A binder for this site on a bacterial STAS domain-containing protein had to cover exposed aliphatic and aromatic side chains while accommodating the arginines and acidic residues around them. Burying the greasy groups could pay, but burying a charge without a partner would be costly.

Target sequence: MLKITRVTGTGTTTLMVSGRIRAEELPDLRRSVEAEPTRDVVLDLSEVSLVDVEVVRFLLHCEMQGIRLAHCPAYVREWMVREKRPP

Starting binder: MSEEEKREERRELRREFDELDREKERLIREVKSRPSGGKWSDADLDRMQAIQKKMFKILERMDAL

Predicted starting complex, target first:
């Protein structure tokens, strides 16, 4: 199950993402990110247990938009690198 | 399927899920212990994706009970 906890600090909003992120849960995650009035958002991935390729592509898009990823698991980071490679 | 049969199937699916989760953790440790310093090859990523795909399928089966 996907769980998103919003932690608002001075100047930065951290979205603590935990559990399993399926493609069907991406709309919820996208809405949480887009609800922030600025691009001063951090996605904390320390408690993420499962991801699929659509989630990896979403995370890439977030990073290209200036959203920061904290505690991204190494295999997720390397998967994102692979998805950036030209065919 | 009876309620008892559904509970037994959930227990079996949970056991299968937990075994795959341990396999995922083993793969993470295996990659970290290599001389390459924790670099994930394309083959490593494919293997991780296969494990997680199986885990997602188990979750679907449990939801359907």
């Amino acid at each position: 199950m996907l769980k998103i906890t919003r932690v608002t600090g001075t100047g930065t909003t951290t979205l603590m993402v935990s559990g399993r992120i399926r493609a069907e849960e991406l709309p919820d995650l996208r809405r949480s990110v887009e609800a922030e009035p600025t691009r001063d958002v951090v996605l904390d991935l320390s408690e993420v247990s499962l991801v699929d390729v659509e989630v990896v592509r979403f995370l890439l898009h977030c990073e290209m938009q200036g959203i920061r990823l904290a505690h991204c698991p190494a295999y997720v980071r390397e998967w994102m690198v692979r998805e950036k490679r030209p065919p | 399927m009876s309620e008892e049969e559904k509970r037994e199937e959930r227990r079996e699916l949970r056991r299968e899920f937990d075994e795959l989760d341990r396999e995922k953790e083993r793969l993470i440790r295996e990659v970290k212990s290599r001389p390459s310093g924790g670099k994930w090859s394309d083959a490593d990523l494919d293997r991780m994706q296969a494990i997680q795909k199986k885990m997602f399928k188990i979750l679907e089966r449990m939801d359907a009970l």

The target presented a loop carrying S49, L50, V51 and D52, with R20 and R22 to one side. On the other lay a helix bearing Y75, E78, W79 and R82, followed by R85 in a loop. The minibinder met this surface with two helices and the loop between them. All structures and effects here were computed, not measured, by comparing predicted interfaces. Each mutant was made from the best design up to that point, the parent sequence, and judged against it.

## Mutant 1: positions 21 and 28

Swapping D to R at position 21 and I to L at position 28, both in the binder's first helix, had a neutral predicted influence on binding. Position 21 made no lasting target contact with either charge. Binder L28 rested against target Y75, which the isoleucine had only grazed, and binder F56 picked up target I21. These gains brought no net benefit, so the starting design remained the parent sequence.

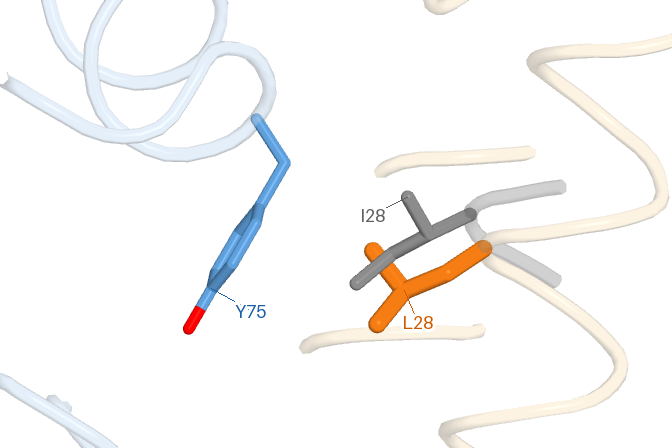
I to L at position 28 beside target Y75, with the old side chain gray, the new one orange and target residues blue. In every panel, a dashed line is a polar contact in that particular model; the text counts only contacts that most of the models share.

## Mutant 2: positions 45, 52 and 56

With L to Q at position 45, Q to I at position 52 and F to E at position 56, predicted affinity sank far below the parent's. The mutant could not be placed reliably on the target. In the parent's second helix, L45 had nestled among target Y75, E78, W79 and R82, Q52 had hydrogen-bonded to the target V51 backbone, and F56 had covered target L50 and its neighbors. Making two hydrophobic contacts polar while removing a hydrogen bond was plausibly too much.

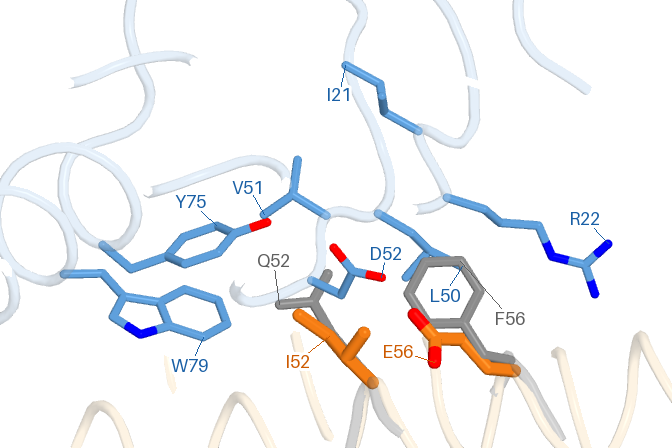
F to E at position 56 and Q to I at position 52, laid onto the parent's pose near target R22, L50, V51, D52 and Y75.

## Mutant 3: positions 24 and 28

At first pass, K to I at position 24 with I to L at position 28 seemed to hurt modelled binding badly. Binder K24 had hydrogen-bonded to the target S49 backbone, which an isoleucine side chain cannot do. Neither new residue held a contact, and binder F17 lost target L50. Since L28 had been tolerated in the first mutant, suspicion fell on losing the lysine, though that swap was never made alone.

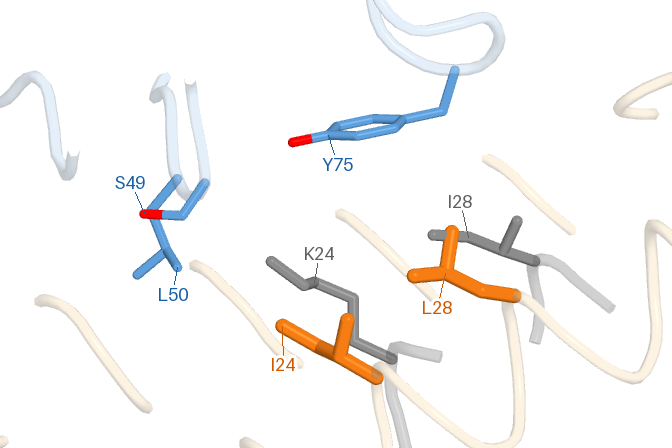
K to I at position 24 and I to L at position 28, with target S49, L50 and Y75.

## Mutant 4: positions 46 and 52

The modelled complex suggested that D to Y at position 46 and Q to K at position 52 greatly loosened binding. No dependable binding geometry emerged. Tyrosine could not replace the salt bridge from binder D46 to target R82, and lysine would have brought a charge to where binder Q52 lay against target L50 and Y75. Either could have been responsible.

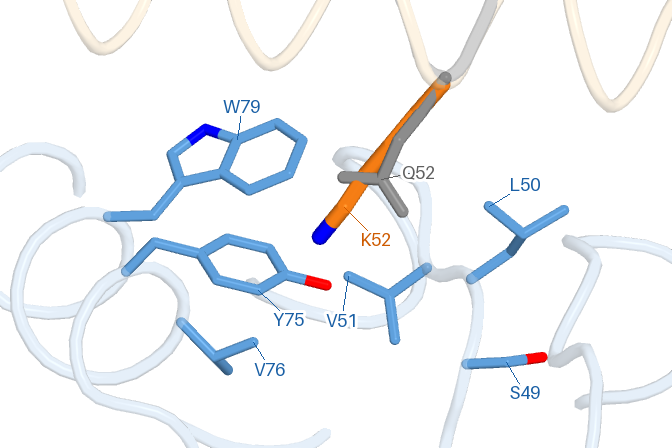
Q to K at position 52, laid onto the parent's pose near target L50, V51 and Y75.

## Mutant 5: positions 17 and 56

Swapping F to L at position 17 and F to E at position 56 was predicted to disfavor binding. Binder L17 gave up the phenylalanine's contact with target L50 and only brushed target R20. Binder E56 put a carboxylate near target D52, while binder D63 came close to target E24. Lost hydrophobic cover and repulsion between acids probably both contributed.

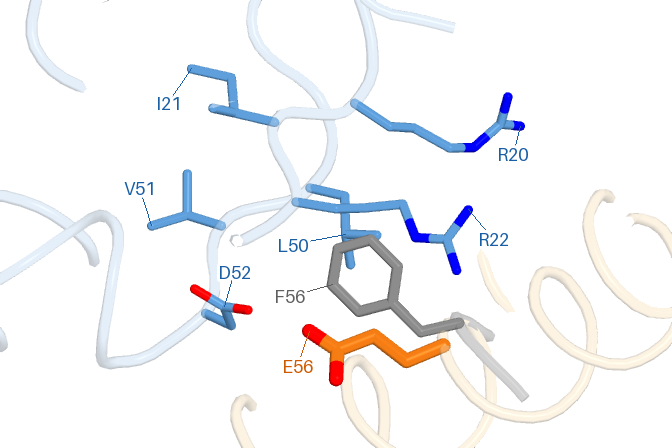
F to E at position 56, with target R22, L50, V51 and D52.

## Mutant 6: positions 24 and 46

For K to H at position 24 with D to L at position 46, expected affinity fell well below the parent's. The prediction settled on no convincing arrangement. Histidine may have been too short to reach the target S49 backbone, and leucine had no charge to offer target R82, putting polar links from both binder helices at risk.

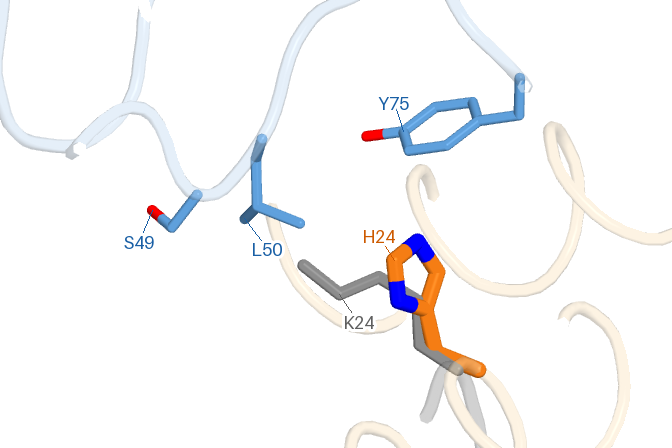
K to H at position 24, with target S49, L50 and Y75.

## Mutant 7: positions 46 and 56

D to E at position 46 with F to M at position 56 appeared very damaging to predicted binding. The binder's placement became uncertain, although both swaps were chemically mild. The salt bridge to target R82 may have needed aspartate's shorter reach, or flexible methionine may have sat poorly over target L50, but there were no reliable contacts to decide between these ideas.

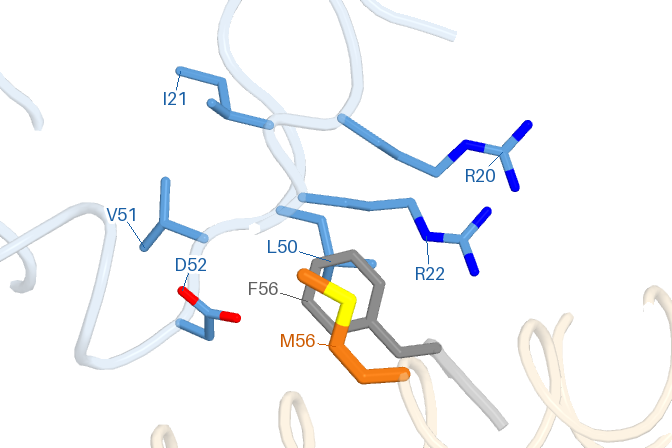
F to M at position 56, with target R22, L50, V51 and D52.

## Mutant 8: positions 17, 40 and 45

In the model, F to L at position 17, W to F at position 40 and L to I at position 45 together weakened binding. In the binder's loop, F40 kept target Y75 and E78 and added A74, and binder D42 leaned against target R82. However, binder L17 lost target L50, binder I45 lost target Y75, and binder R14 approached the similarly charged target R20. The losses apparently outweighed the gains.

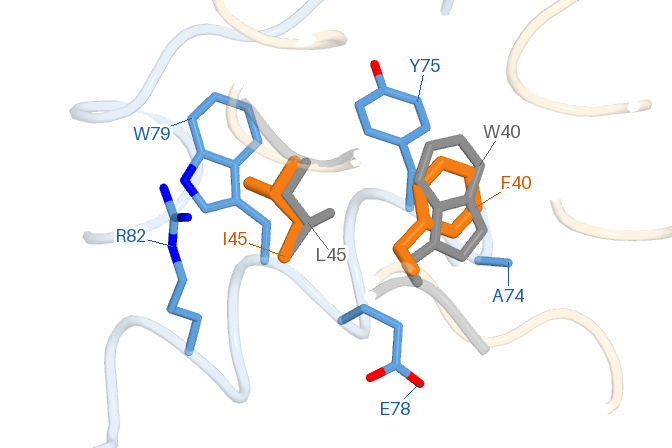
L to I at position 45 and W to F at position 40, with target A74, Y75, E78, W79 and R82.

## Mutant 9: positions 40, 48 and 59

Swapping W to Y at position 40, M to F at position 48 and L to F at position 59 strongly disfavored predicted binding. No trustworthy complex resulted. Binder W40 and M48 had both touched target Y75, and binder L59 had lain along target R20. Rigid rings at 48 and 59 may have crowded those surfaces, while tyrosine offered less nonpolar area than tryptophan.

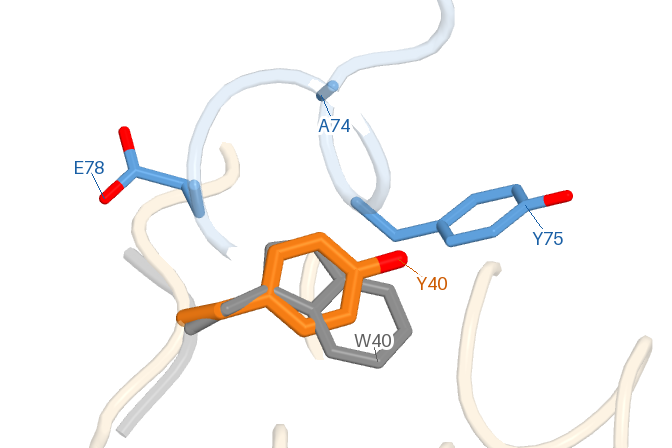
W to Y at position 40, with target A74, Y75 and E78.

## Mutant 10: positions 42 and 63

With D to E at position 42 and D to M at position 63, computed affinity dropped below the parent's. Binder E42 formed salt bridges with target R82 and R85 but lacked the backbone hydrogen bond that D42 had made to R82. Binder M63 merely skimmed target R22, where aspartate had formed a salt bridge. Extra charge pairing at one end evidently did not cover these losses.

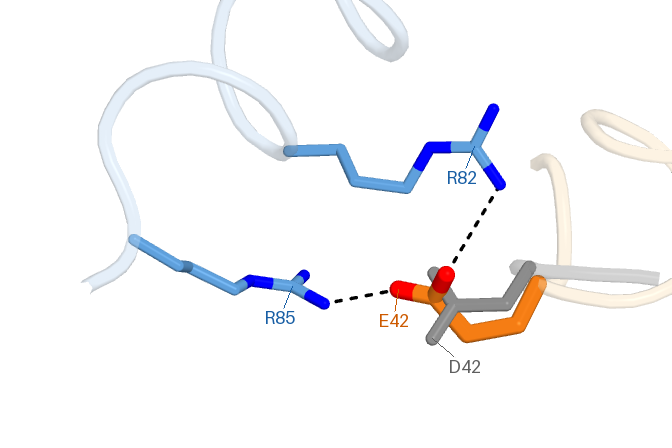
D to E at position 42, with target R82 and R85.

## Mutant 11: positions 45, 49 and 56

L to Y at position 45, Q to N at position 49 and F to Y at position 56 looked severely harmful to modelled binding. The mutant found no well-defined seat. Tyrosine may have been too bulky for binder L45's niche, asparagine shortened the side chain that had met target W79, and the hydroxyl at 56 may have lacked room or a partner.

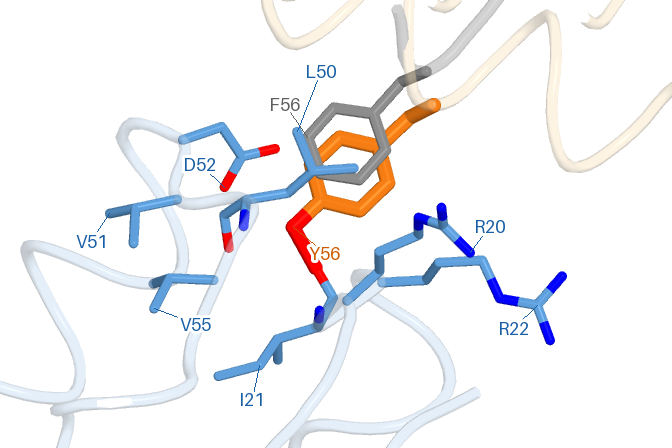
F to Y at position 56, with target R22, L50, V51 and D52.

## Mutant 12: positions 40 and 42

The prediction suggested that W to F at position 40 with D to E at position 42 loosened binding sharply. Binder F40 still touched target Y75 and E78, and binder E42 paired with target R82 and R85, again without the backbone hydrogen bond. Both swaps had appeared in earlier mutants that also lost ground, but these modest contact changes did not explain so large a fall.

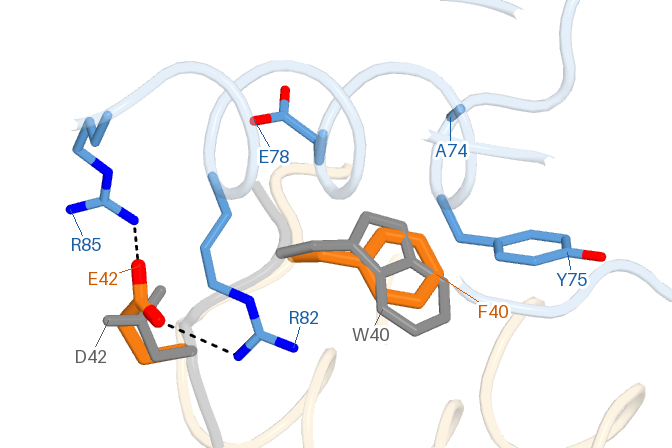
W to F at position 40 and D to E at position 42, with target Y75, E78, R82 and R85.

## Mutant 13: positions 48 and 56

Swapping M to I at position 48 and F to L at position 56 was predicted to favor binding. Binder I48 retained target Y75, and binder L56 kept target R22, L50 and D52 while releasing V51. Binder D63 also came near the acidic target E24, so the contacts alone did not account for the gain. Compact branched side chains may simply have fitted better. This mutant became the parent sequence, carrying both swaps forward.

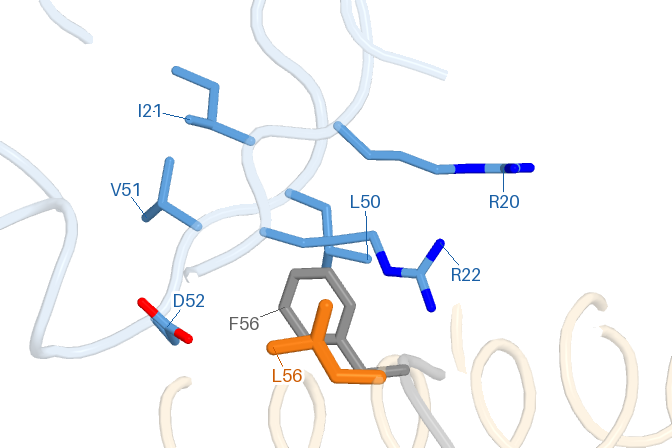
F to L at position 56, with target R22, L50, V51 and D52.

## Mutant 14: positions 24, 56 and 59

With K to R at position 24, L to F at position 56 and L to A at position 59, predicted affinity slipped below that of the new parent. Binder R24 preserved the bond to the target S49 backbone and added target L50, while binder F56 spread onto target R20, I21 and V51. Binder A59, though, scarcely reached target R20 and R22. Losing the leucine's cover was one plausible cost, and broader contact elsewhere did not make a better design.

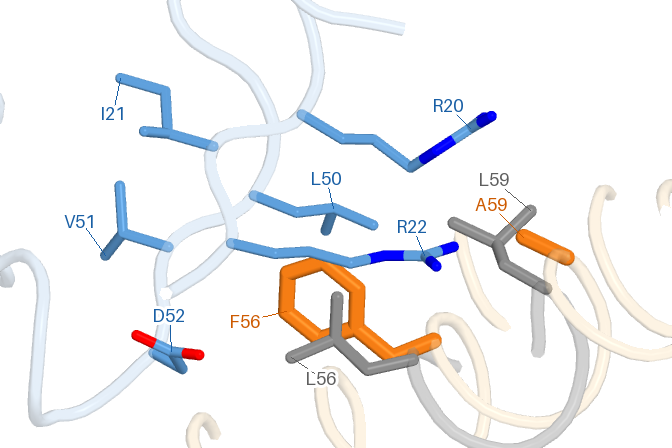
L to F at position 56 and L to A at position 59, with target R20, I21, R22, L50, V51 and D52.

## Mutant 15: positions 28 and 59

I to V at position 28 with L to F at position 59 seemed to cut predicted binding substantially. Binder I28 sat against target Y75 in this parent, and the shorter valine lost that contact. Binder F59 kept target R20 and added L50, but binder L56 lost target D52. The ring may have displaced its neighbor, and relief of the repulsion between binder D63 and target E24 did not compensate.

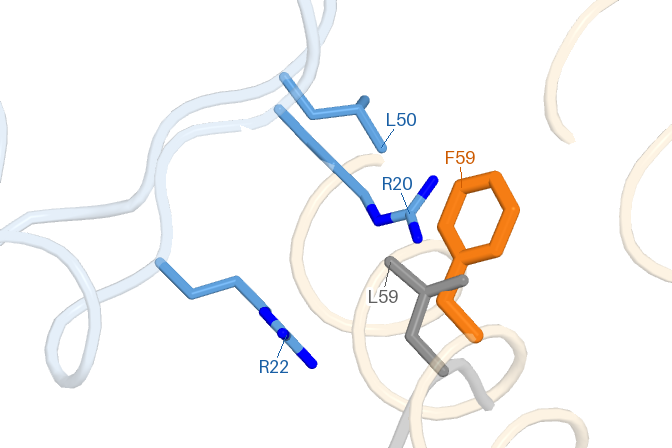
L to F at position 59, with target R20, R22 and L50.

## Mutant 16: positions 17, 56 and 59

The modelled complex indicated that F to M at position 17, L to S at position 56 and L to V at position 59 loosened binding. Binder F17 had covered target R20 and L50, whereas methionine only grazed R20. Binder S56 hardly reached target R22 and L50, and binder Q52 lost its packing against target Y75. Although binder V59 touched target R20 and R22, the smaller side chains probably left L50 too exposed.

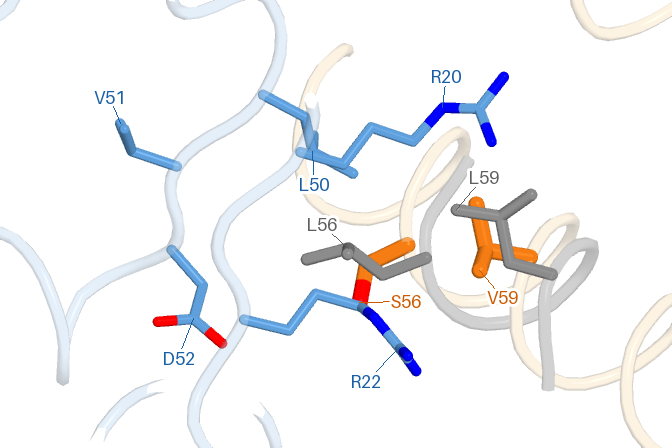
L to V at position 59 and L to S at position 56, with target R20, R22, L50 and D52.

## Mutant 17: positions 52, 55 and 60

Swapping Q to M at position 52, M to K at position 55 and E to R at position 60 favored binding in the prediction. Binder M52 gave up glutamine's hydrogen bonds to target Y75 and the V51 backbone but stayed against L50 and Y75, a setting that plausibly suited a flexible nonpolar chain. Binder K55 retained target L50, presumably through its aliphatic stem. Binder R60 lightly touched target E24, offering a complementary charge where glutamate had made no steady contact. No swap could be credited alone, and all three entered the parent sequence.

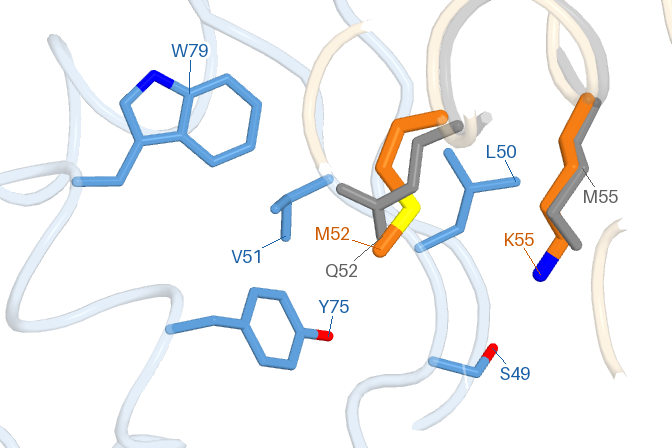
Q to M at position 52 and M to K at position 55, with target L50, V51 and Y75.

## Mutant 18: positions 42, 49 and 56

For D to A at position 42, Q to H at position 49 and L to F at position 56, expected affinity fell far below the parent's. The binder could no longer be positioned with confidence. Alanine removed the acid that had paired with target R85, and histidine replaced a glutamine that lay on target W79 and hydrogen-bonded to R82. Those losses seemed the likelier cause, since phenylalanine at 56 had allowed a defined complex before.

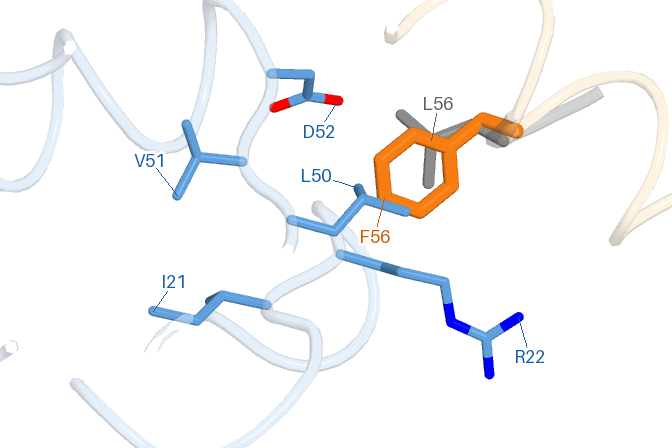
L to F at position 56, laid onto the parent's pose near target R22, L50, V51 and D52.

## What the target asked of a binder

The best design was mutant 17, which differed from the start by I48, M52, K55, L56 and R60. Its interface was confidently modelled, and its predicted binding was far better than the start's.

Final binder: MSEEEKREERRELRREFDELDREKERLIREVKSRPSGGKWSDADLDRIQAIMKKKLKILRRMDAL

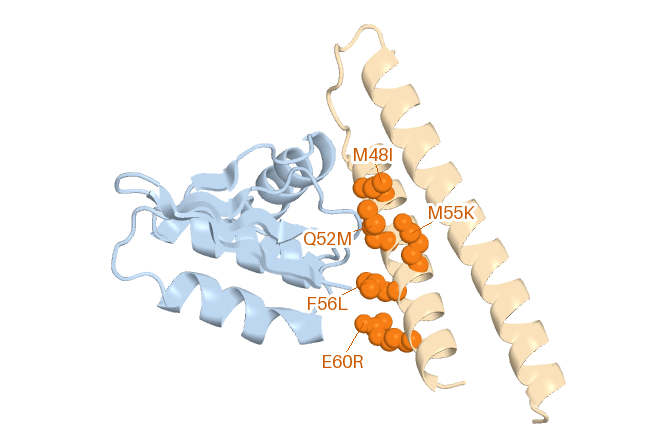
The whole final complex, with the target pale blue, the binder pale orange and side chains that differ from the start as orange spheres.

The predictions favored closely fitted nonpolar cover for target L50 and Y75. Binder F17, L56 and K55 surrounded L50, binder I28, W40 and I48 met Y75, and binder M52 spanned the two. Leucine suited position 45, against target E78, W79 and R82, and position 59, along target R20.

Around that core, the predictions favored keeping specific polar partners: a long hydrogen-bond donor at binder position 24 for the target S49 backbone, glutamine at 49 for target W79 and R82, and aspartates at 42, 46 and 63 for target R85, R82 and R22, respectively.

Mutants fared worse when they put an acid or a small polar residue at 56, added rings at 45 or 59, replaced F17 or W40, or altered the aspartates, even to glutamate. Because swaps always came in groups, these remained warnings about combinations more than verdicts on single residues. Within that limit, the predictions favored refining the hydrophobic fit along the binder's second helix while leaving its salt bridges intact.